The target is a peptidase C51 domain-containing protein from Streptococcus. Its binding site is made mostly of loops, with contributions from helices and strands, and offers both nonpolar surface and acidic side chains.

Target sequence: MTTQKQLLDKLESVVNQRLTVPTNPYGGQCVALIDNILQYQGLYKLNFSYVNAIDCLDRAASLGLKVTGFNGANNPPVGAVFVSNCLPYHEFGHIGFVVAHNADGTVTTIEQNIDSNADALYNGGWTRKVIRNLSSDGTFSYVNWQAPAQQMLGWFELPFDNDTPQPAEEKVNLRLLA

We begin with this 71-residue helical minibinder: MTYKERMKEAVRSLDMKAFRQVLREFYAQLRAESGDYSEAALWAEPSPEEIEAAILYLELARKIMASANAQ

Structure prediction before any mutation:
């Protein structure tokens, strides 16, 4: 069983790399990050191959993971995997890891395929550590990155061994704003 | 039934899986009709139909959340 620290350390180690999986010959897609980390790094044996990001909440539920929908007032905890809706641009969705809650109310994420490269369908992007803001209407926008805002749908949580909690400024707390 | 009608039916039925299937068909048809699978096509100005699909998806998501929270 994996500790939260082990997950977060692994995620930090792959920032600015292009992660691939054996089941996707192109690599660099947002789900390729999730599948690589959760299936191929020895931390878990959770299979997210052959699924679009938009469908990953259902896949997580089928794997026995705790799935939570966004309700306007809640927030994905550190260590969770968020799923967002990219309409009206495309139907595939987007997915990434929440790695910190920041003191100003923003969150830090690690996610892949936000680089707008010329061949995004085949080559994707790179894993990037970025800052996002989640509004009560579900708008999940980038603070320090140039890409379109998305709509938060929900997240799933991973099982962890007992671990030292994240420092208070990074830990999920009661959200006072909706 | 049109894609819009099928989306509205999925909203009435609180059926996100059905809604996402209609979305996949809708976008696949748009790409097939245009023949353009480039990144630029993904970020092109959305049509009114695509904007309406986004509005309906948000409505469905909010209704499912409201239903789950009411327990």
């Amino acid at each position: 069983m994996t500790t939260q620290k082990q997950l977060l350390d692994k995620l930090e180690s792959v920032v600015n790399q292009r992660l691939t999986v054996p089941t996707n010959p192109y690599g660099g897609q947002c789900v390729a990050l999730i599948d690589n980390i959760l299936q191929y790094q020895g931390l878990y044996k959770l299979n997210f191959s052959y699924v679009n990001a938009i469908d990953c909440l259902d896949r997580a539920a089928s794997l026995g993971l705790k799935v939570t929908g966004f309700n306007g007032a809640n927030n994905p905890p550190v260590g969770a995997v968020f799923v967002s809706n990219c309409l009206p641009y495309h139907e595939f969705g987007h997915i990434g890891f929440v790695v910190a809650h920041n003191a100003d109310g923003t969150v830090t994420t690690i996610e892949q395929n936000i680089d707008s490269n010329a061949d995004a369908l085949y080559n994707g992007g790179w894993t990037r550590k970025v800052i996002r803001n989640l509004s009560s209407d579900g708008t999940f926008s980038y603070v320090n990155w140039q890409a379109p805002a998305q709509q938060m749908l929900g997240w799933f949580e991973l099982p962890f061994d007992n671990d030292t909690p994240q420092p208070a400024e990074e830990k999920v707390n009661l959200r006072l704003l909706a | 039934m049109t894609y819009k009608e099928r989306m509205k039916e999925a909203v009435r039925s609180l059926d996100m899986k059905a809604f996402r299937q209609v979305l996949r068909e809708f976008y696949a048809q748009l790409r097939a009709e245009s023949g353009d699978y480039s990144e630029a096509a993904l970020w092109a100005e959305p049509s009114p139909e695509e904007i309406e699909a986004a509005i309906l998806y948000l409505e469905l998501a909010r209704k499912i959340m409201a239903s789950a929270n009411a327990q």

All structures and binding changes here are computed predictions, not laboratory measurements. Each trial makes swaps in the best binder so far, which we call the parent sequence.

## Trial 1

We start with Glu39→Lys + Ala54→Met + Met65→Asp. Glu39 rests against the target's Asn117, Ala118 and Ala120, Ala54 against its Leu87 and Pro88, and Met65 against its Gly69.

The combination is predicted to bind worse and is dropped. The variant cannot be placed reliably on the target, and we cannot single out any swap for blame.

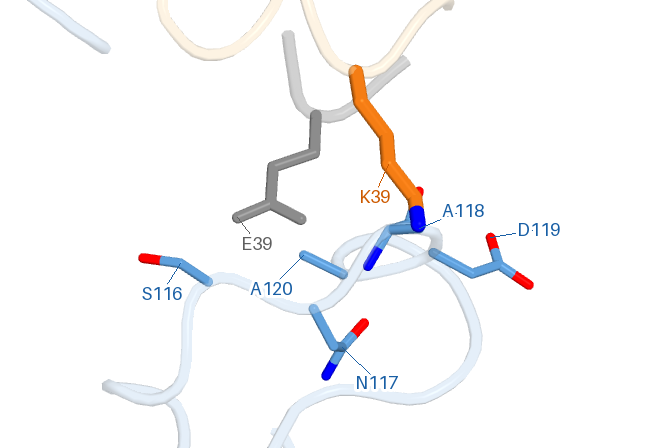
Glu39→Lys overlaid on the parent's pose, with the old side chain gray, the new one orange and target residues Ser116 to Ala120 blue. Dashes in these pictures mark polar contacts in a single prediction; the text follows the consensus of the predictions, so the two can differ.

## Trial 2

Arg31→Lys changes a helix 2 residue that forms a salt bridge with the target's Glu91 and lies against its Phe92.

The calculation disfavors it, so arginine stays. No dependable binding arrangement emerges. Since lysine is also positive, arginine's reach or flat guanidinium group probably matters.

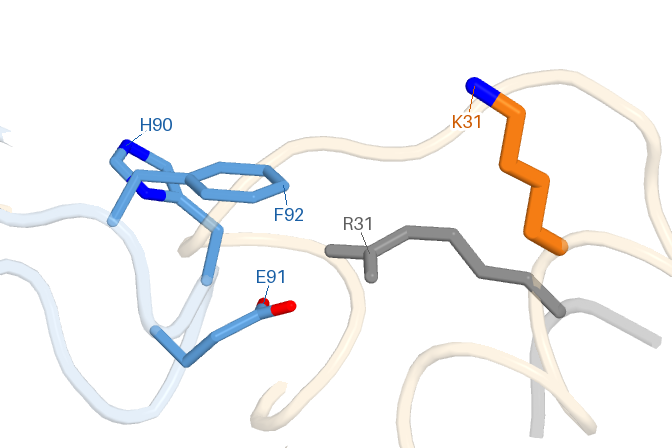
Arg31→Lys overlaid on the parent's pose, near target His90, Glu91 and Phe92.

## Trial 3

Glu39→Leu replaces the helix 3 glutamate that meets target Asn117, Ala118 and Ala120.

This is expected to hurt, and we discard it. The binder's position becomes uncertain; perhaps that target loop suits an acidic neighbor better than a greasy one.

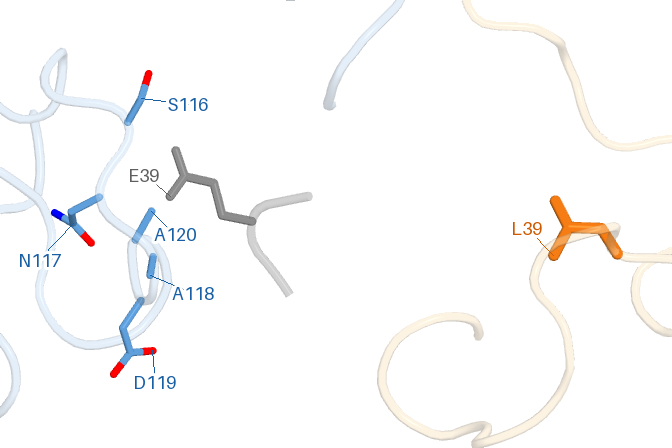
Glu39→Leu overlaid on the parent's pose, beside target Ser116 to Ala120.

## Trial 4

In helix 4, Tyr57→His alters a ring that touches target Ile54, Asn85, Leu87 and Leu153.

The variant underperforms in silico, so tyrosine remains. There is no trustworthy complex to inspect, but a smaller, more polar ring may cover this largely nonpolar patch poorly.

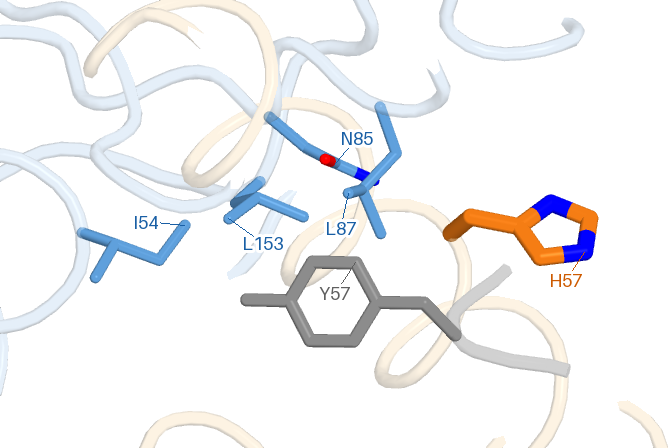
Tyr57→His overlaid on the parent's pose, among target Ile54, Asn85, Leu87 and Leu153.

## Trial 5

Next comes Leu30→Lys + Glu50→Gln + Asn69→Asp. Glu50 grazes target Pro88, while the other two have no consistent target partner.

The set is favored by the calculation, and all three swaps enter the parent sequence. Gln50 hydrogen-bonds to the backbone of Pro88, although binder Arg20 and Tyr57 lose touch with target Ile54, and Arg62 loses its bond to target Asp137. An amide can donate a hydrogen bond where a carboxylate cannot, which may explain the gain, but Gln50 is not tested alone.

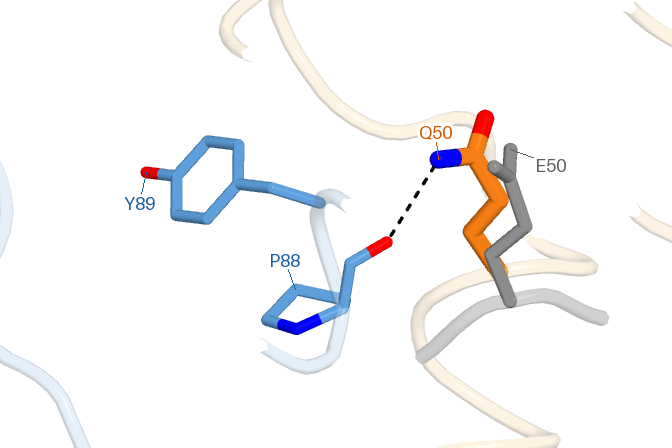
Glu50→Gln beside target Pro88 and Tyr89.

## Trial 6

Lys17→Glu reverses a charge on helix 2, at a position with no lasting hold on the target.

It is predicted to be harmless, though without benefit, so we keep lysine. Glutamate finds no partner either, which probably explains the indifference.

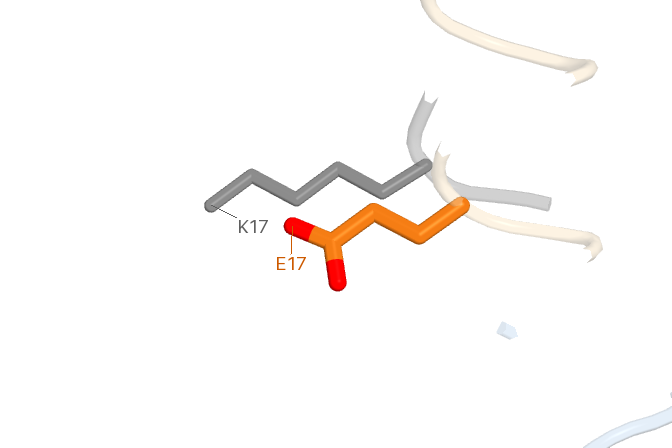
Lys17→Glu, with no target residue close enough to show.

## Trial 7

Gln50→Tyr puts an aromatic ring in place of the amide bonded to target Pro88's backbone.

Predicted binding is far worse, and glutamine stays. The modelled complex is unreliable, but tyrosine is plausibly too bulky here and unable to reproduce that bond.

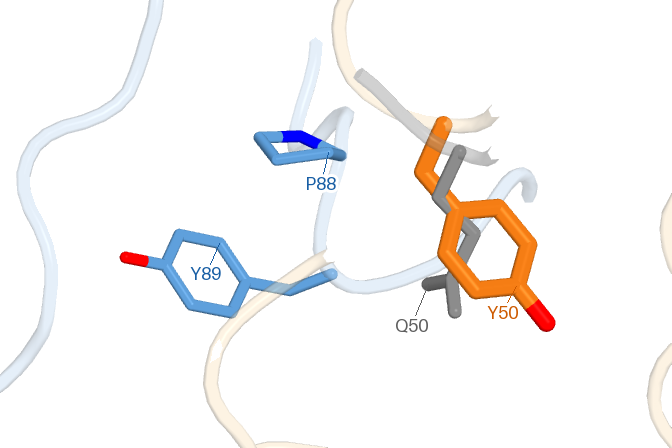
Gln50→Tyr beside target Pro88 and Tyr89.

## Trial 8

Tyr27→Phe removes a hydroxyl from helix 2. The tyrosine lies against target Leu87, Tyr89, His90 and Glu91, and hydrogen-bonds to the backbone of Pro88.

This swap is predicted to be helpful and is carried forward. The bond disappears, the ring keeps its other neighbors, and binder Leu42 now reaches target Phe92. Apparently the ring's fit is worth more than the hydroxyl, which may be costly to bury.

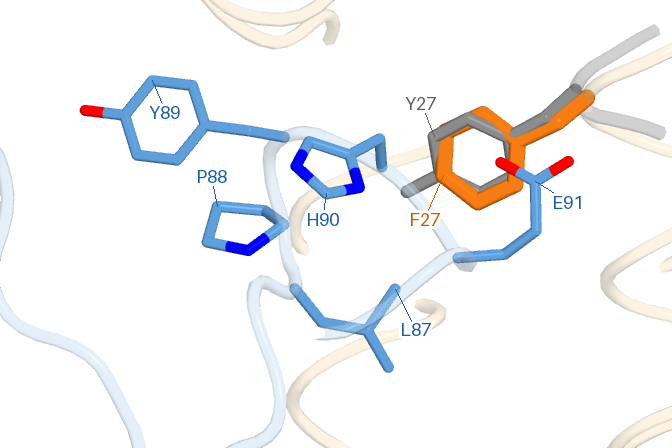
Tyr27→Phe against target Leu87 to Glu91.

## Trial 9

On helix 3, Trp43→Tyr shrinks an aromatic side chain that contacts target Cys86, Tyr89, His90 and Pro148.

The calculation sees little difference, so tryptophan is retained. Tyrosine gives up Cys86 but adds a hydrogen bond to His90, while binder Arg20 and Arg24 gain salt bridges to target Asp58 and Asp55, respectively. Gains and losses may cancel.

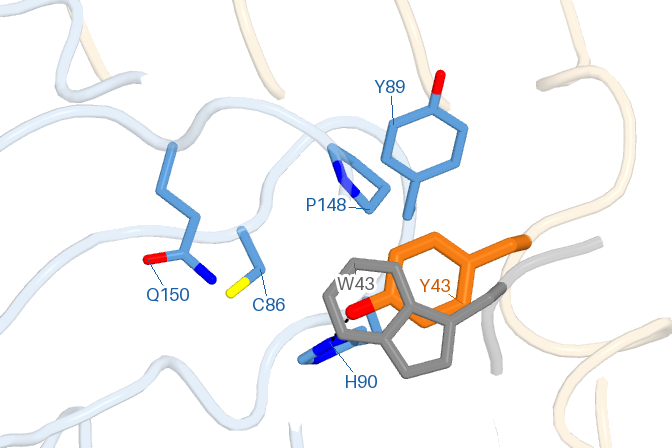
Trp43→Tyr among target Cys86, Tyr89, His90 and Pro148.

## Trial 10

Now consider Leu14→Lys + Leu23→Phe + Ala44→Glu. Leu14 has no regular target contact, Leu23 presses on target Leu87, and Ala44 just brushes target Tyr89.

Together they are expected to hurt badly, and none is kept. The binder has no convincing placement. Crowding at Leu87 is one possibility, but either new loop charge could also be responsible.

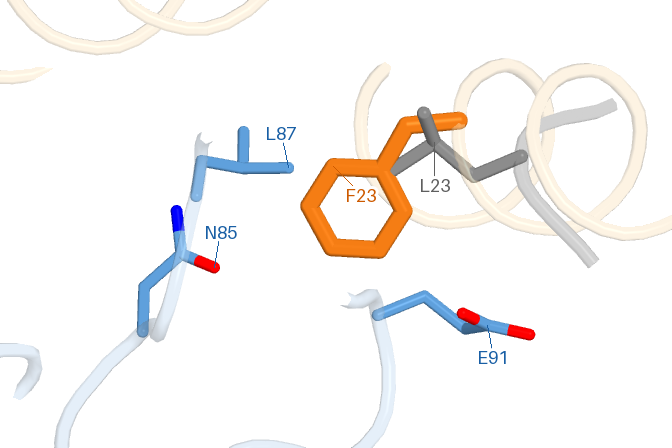
Leu23→Phe near target Asn85, Leu87 and Glu91.

## Trial 11

Leu14→Tyr + Arg24→Tyr + Ser38→Val changes two loop residues without stable target contacts, and an arginine that lightly touches target Glu91.

The calculation strongly disfavors the trio, leaving the parent sequence unchanged. How this variant would sit is unclear. Removing a positive charge near acidic target residues could contribute, though the effects cannot be separated.

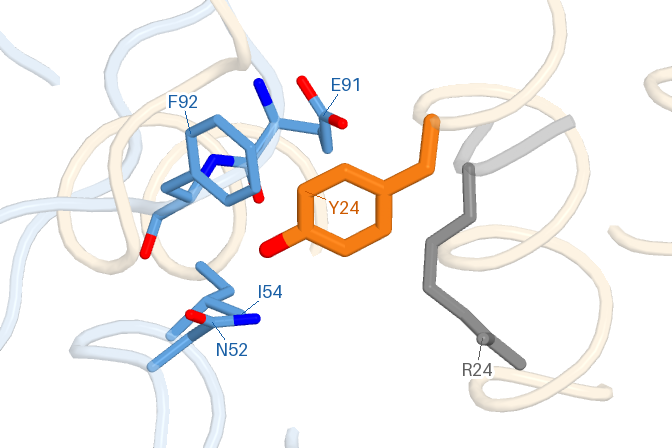
Arg24→Tyr overlaid on the parent's pose, near target Asn52, Ile54, Glu91 and Phe92.

## Trial 12

Ala61→His enlarges a helix 4 residue that makes no persistent contact with the target.

The variant is predicted to bind better and becomes the parent sequence. His61 hydrogen-bonds to the backbone of target Phe70 and leans on Leu153, while binder Arg20 regains target Ile54 and salt bridges to Asp55 and Asp58. Histidine seems to span a gap that alanine leaves open.

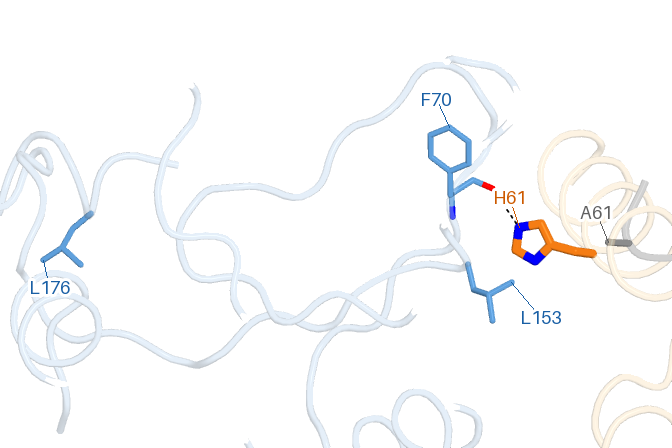
Ala61→His near target Phe70, Leu153 and Leu176.

## Trial 13

With Arg31→Val, we return to the arginine that pairs with target Glu91 and rests on Phe92.

It underperforms severely in silico and is rejected. Valine holds neither partner. Binder Met65 also loses target Phe70, although Arg20 and Tyr57 gain contacts with target Ile54. Alongside the lysine result, this suggests that both arginine's shape and its charge count.

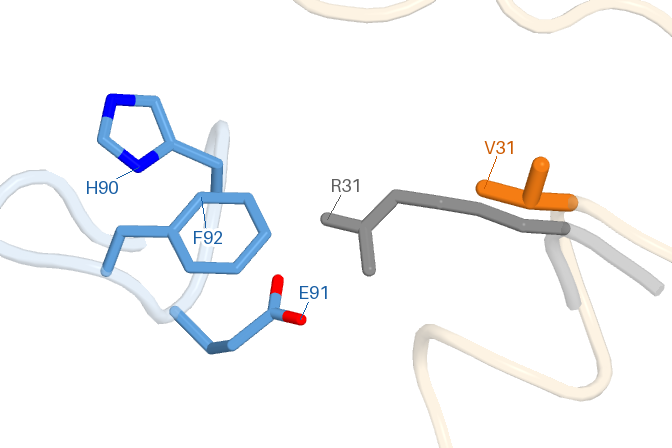
Arg31→Val near target His90, Glu91 and Phe92.

## Trial 14

Ser38→Met lengthens a binder loop residue that has no settled partner on the target.

This is predicted to be very harmful, so serine stays. Methionine gains no stable contact, the binder shifts, and its Glu39 loses target Ala118. Direct contacts explain little; a small polar residue may help shape this loop.

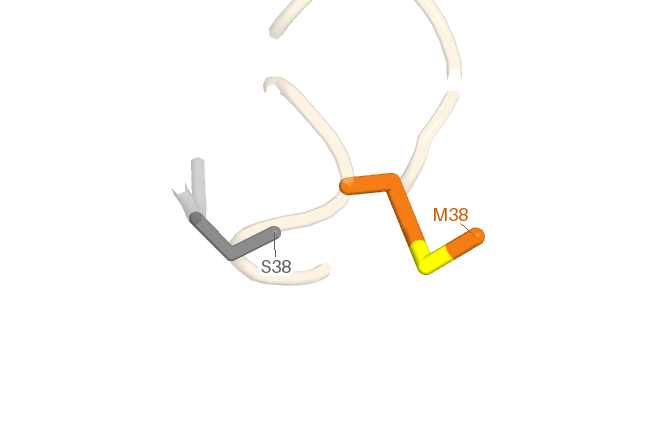
Ser38→Met with the parent overlaid on the new pose and no target residue in range.

## Trial 15

Ala53→Leu adds bulk on helix 4, where alanine only skims target Leu87.

Predicted binding is about the same, and the swap is not adopted. Leucine does not consistently engage the target. Elsewhere, binder Ile51 picks up target Pro88 and Arg20 lets go of target Ile54, perhaps an even trade.

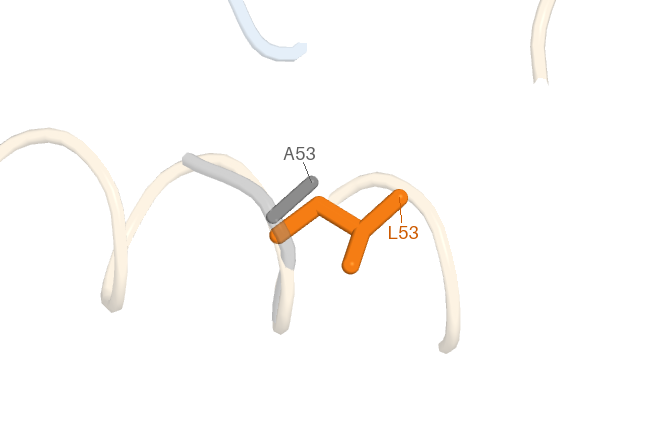
Ala53→Leu, with no target residue near enough to draw.

## Trial 16

Arg62→Glu flips the charge of a helix 4 residue that, in the current parent sequence, hydrogen-bonds to target Asp137's backbone.

The computed effect is neutral, and arginine remains. Glutamate makes no sustained target contact, suggesting that the bond contributes little.

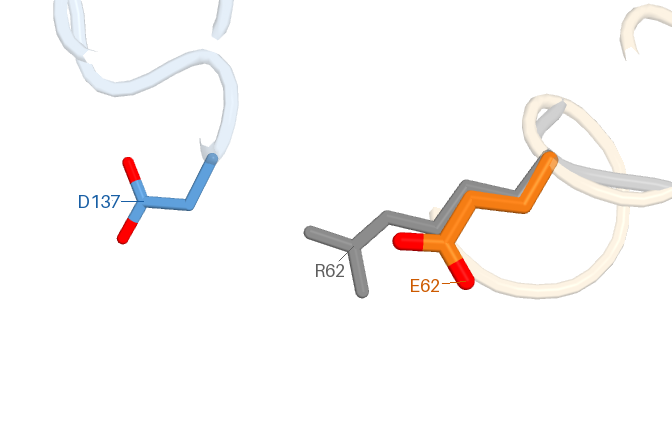
Arg62→Glu near target Asp137.

## What this target wants

The best design comes from trial 12 and carries Tyr27→Phe + Leu30→Lys + Glu50→Gln + Ala61→His + Asn69→Asp. It is predicted to bind far better than the start, with a confidently modelled interface.

Its sequence is: MTYKERMKEAVRSLDMKAFRQVLREFFAQKRAESGDYSEAALWAEPSPEQIEAAILYLELHRKIMASADAQ

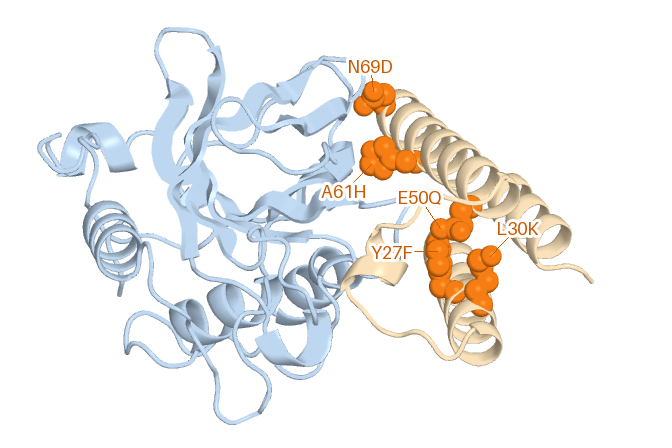
The whole final complex, with the target pale blue, the binder pale orange and side chains that differ from the start as orange spheres.

The predictions favor a binder that surrounds the target's Leu87 to Phe92 loop with nonpolar side chains: Leu23, Phe27, Leu42, Trp43, Pro46, Ala54 and Tyr57. They prefer phenylalanine to tyrosine at 27 and tyrosine to histidine at 57, while accepting tryptophan or tyrosine at 43.

Around that core, they favor polar groups with suitable reach: Arg31 for target Glu91 and Phe92, His61 for the backbone of target Phe70, and probably Gln50 for that of Pro88. Binder Arg20 and Arg24 complement target Asp55 and Asp58, and Glu39 meets the target's Asn117 loop.

Charge reversal at binder positions 17 and 62 appears tolerated, as does leucine at 53. The predictions advise against shortening Arg31, making Glu39 greasy, putting a bulky ring at 50, or enlarging Ser38, even though that serine has no firm contact with the target.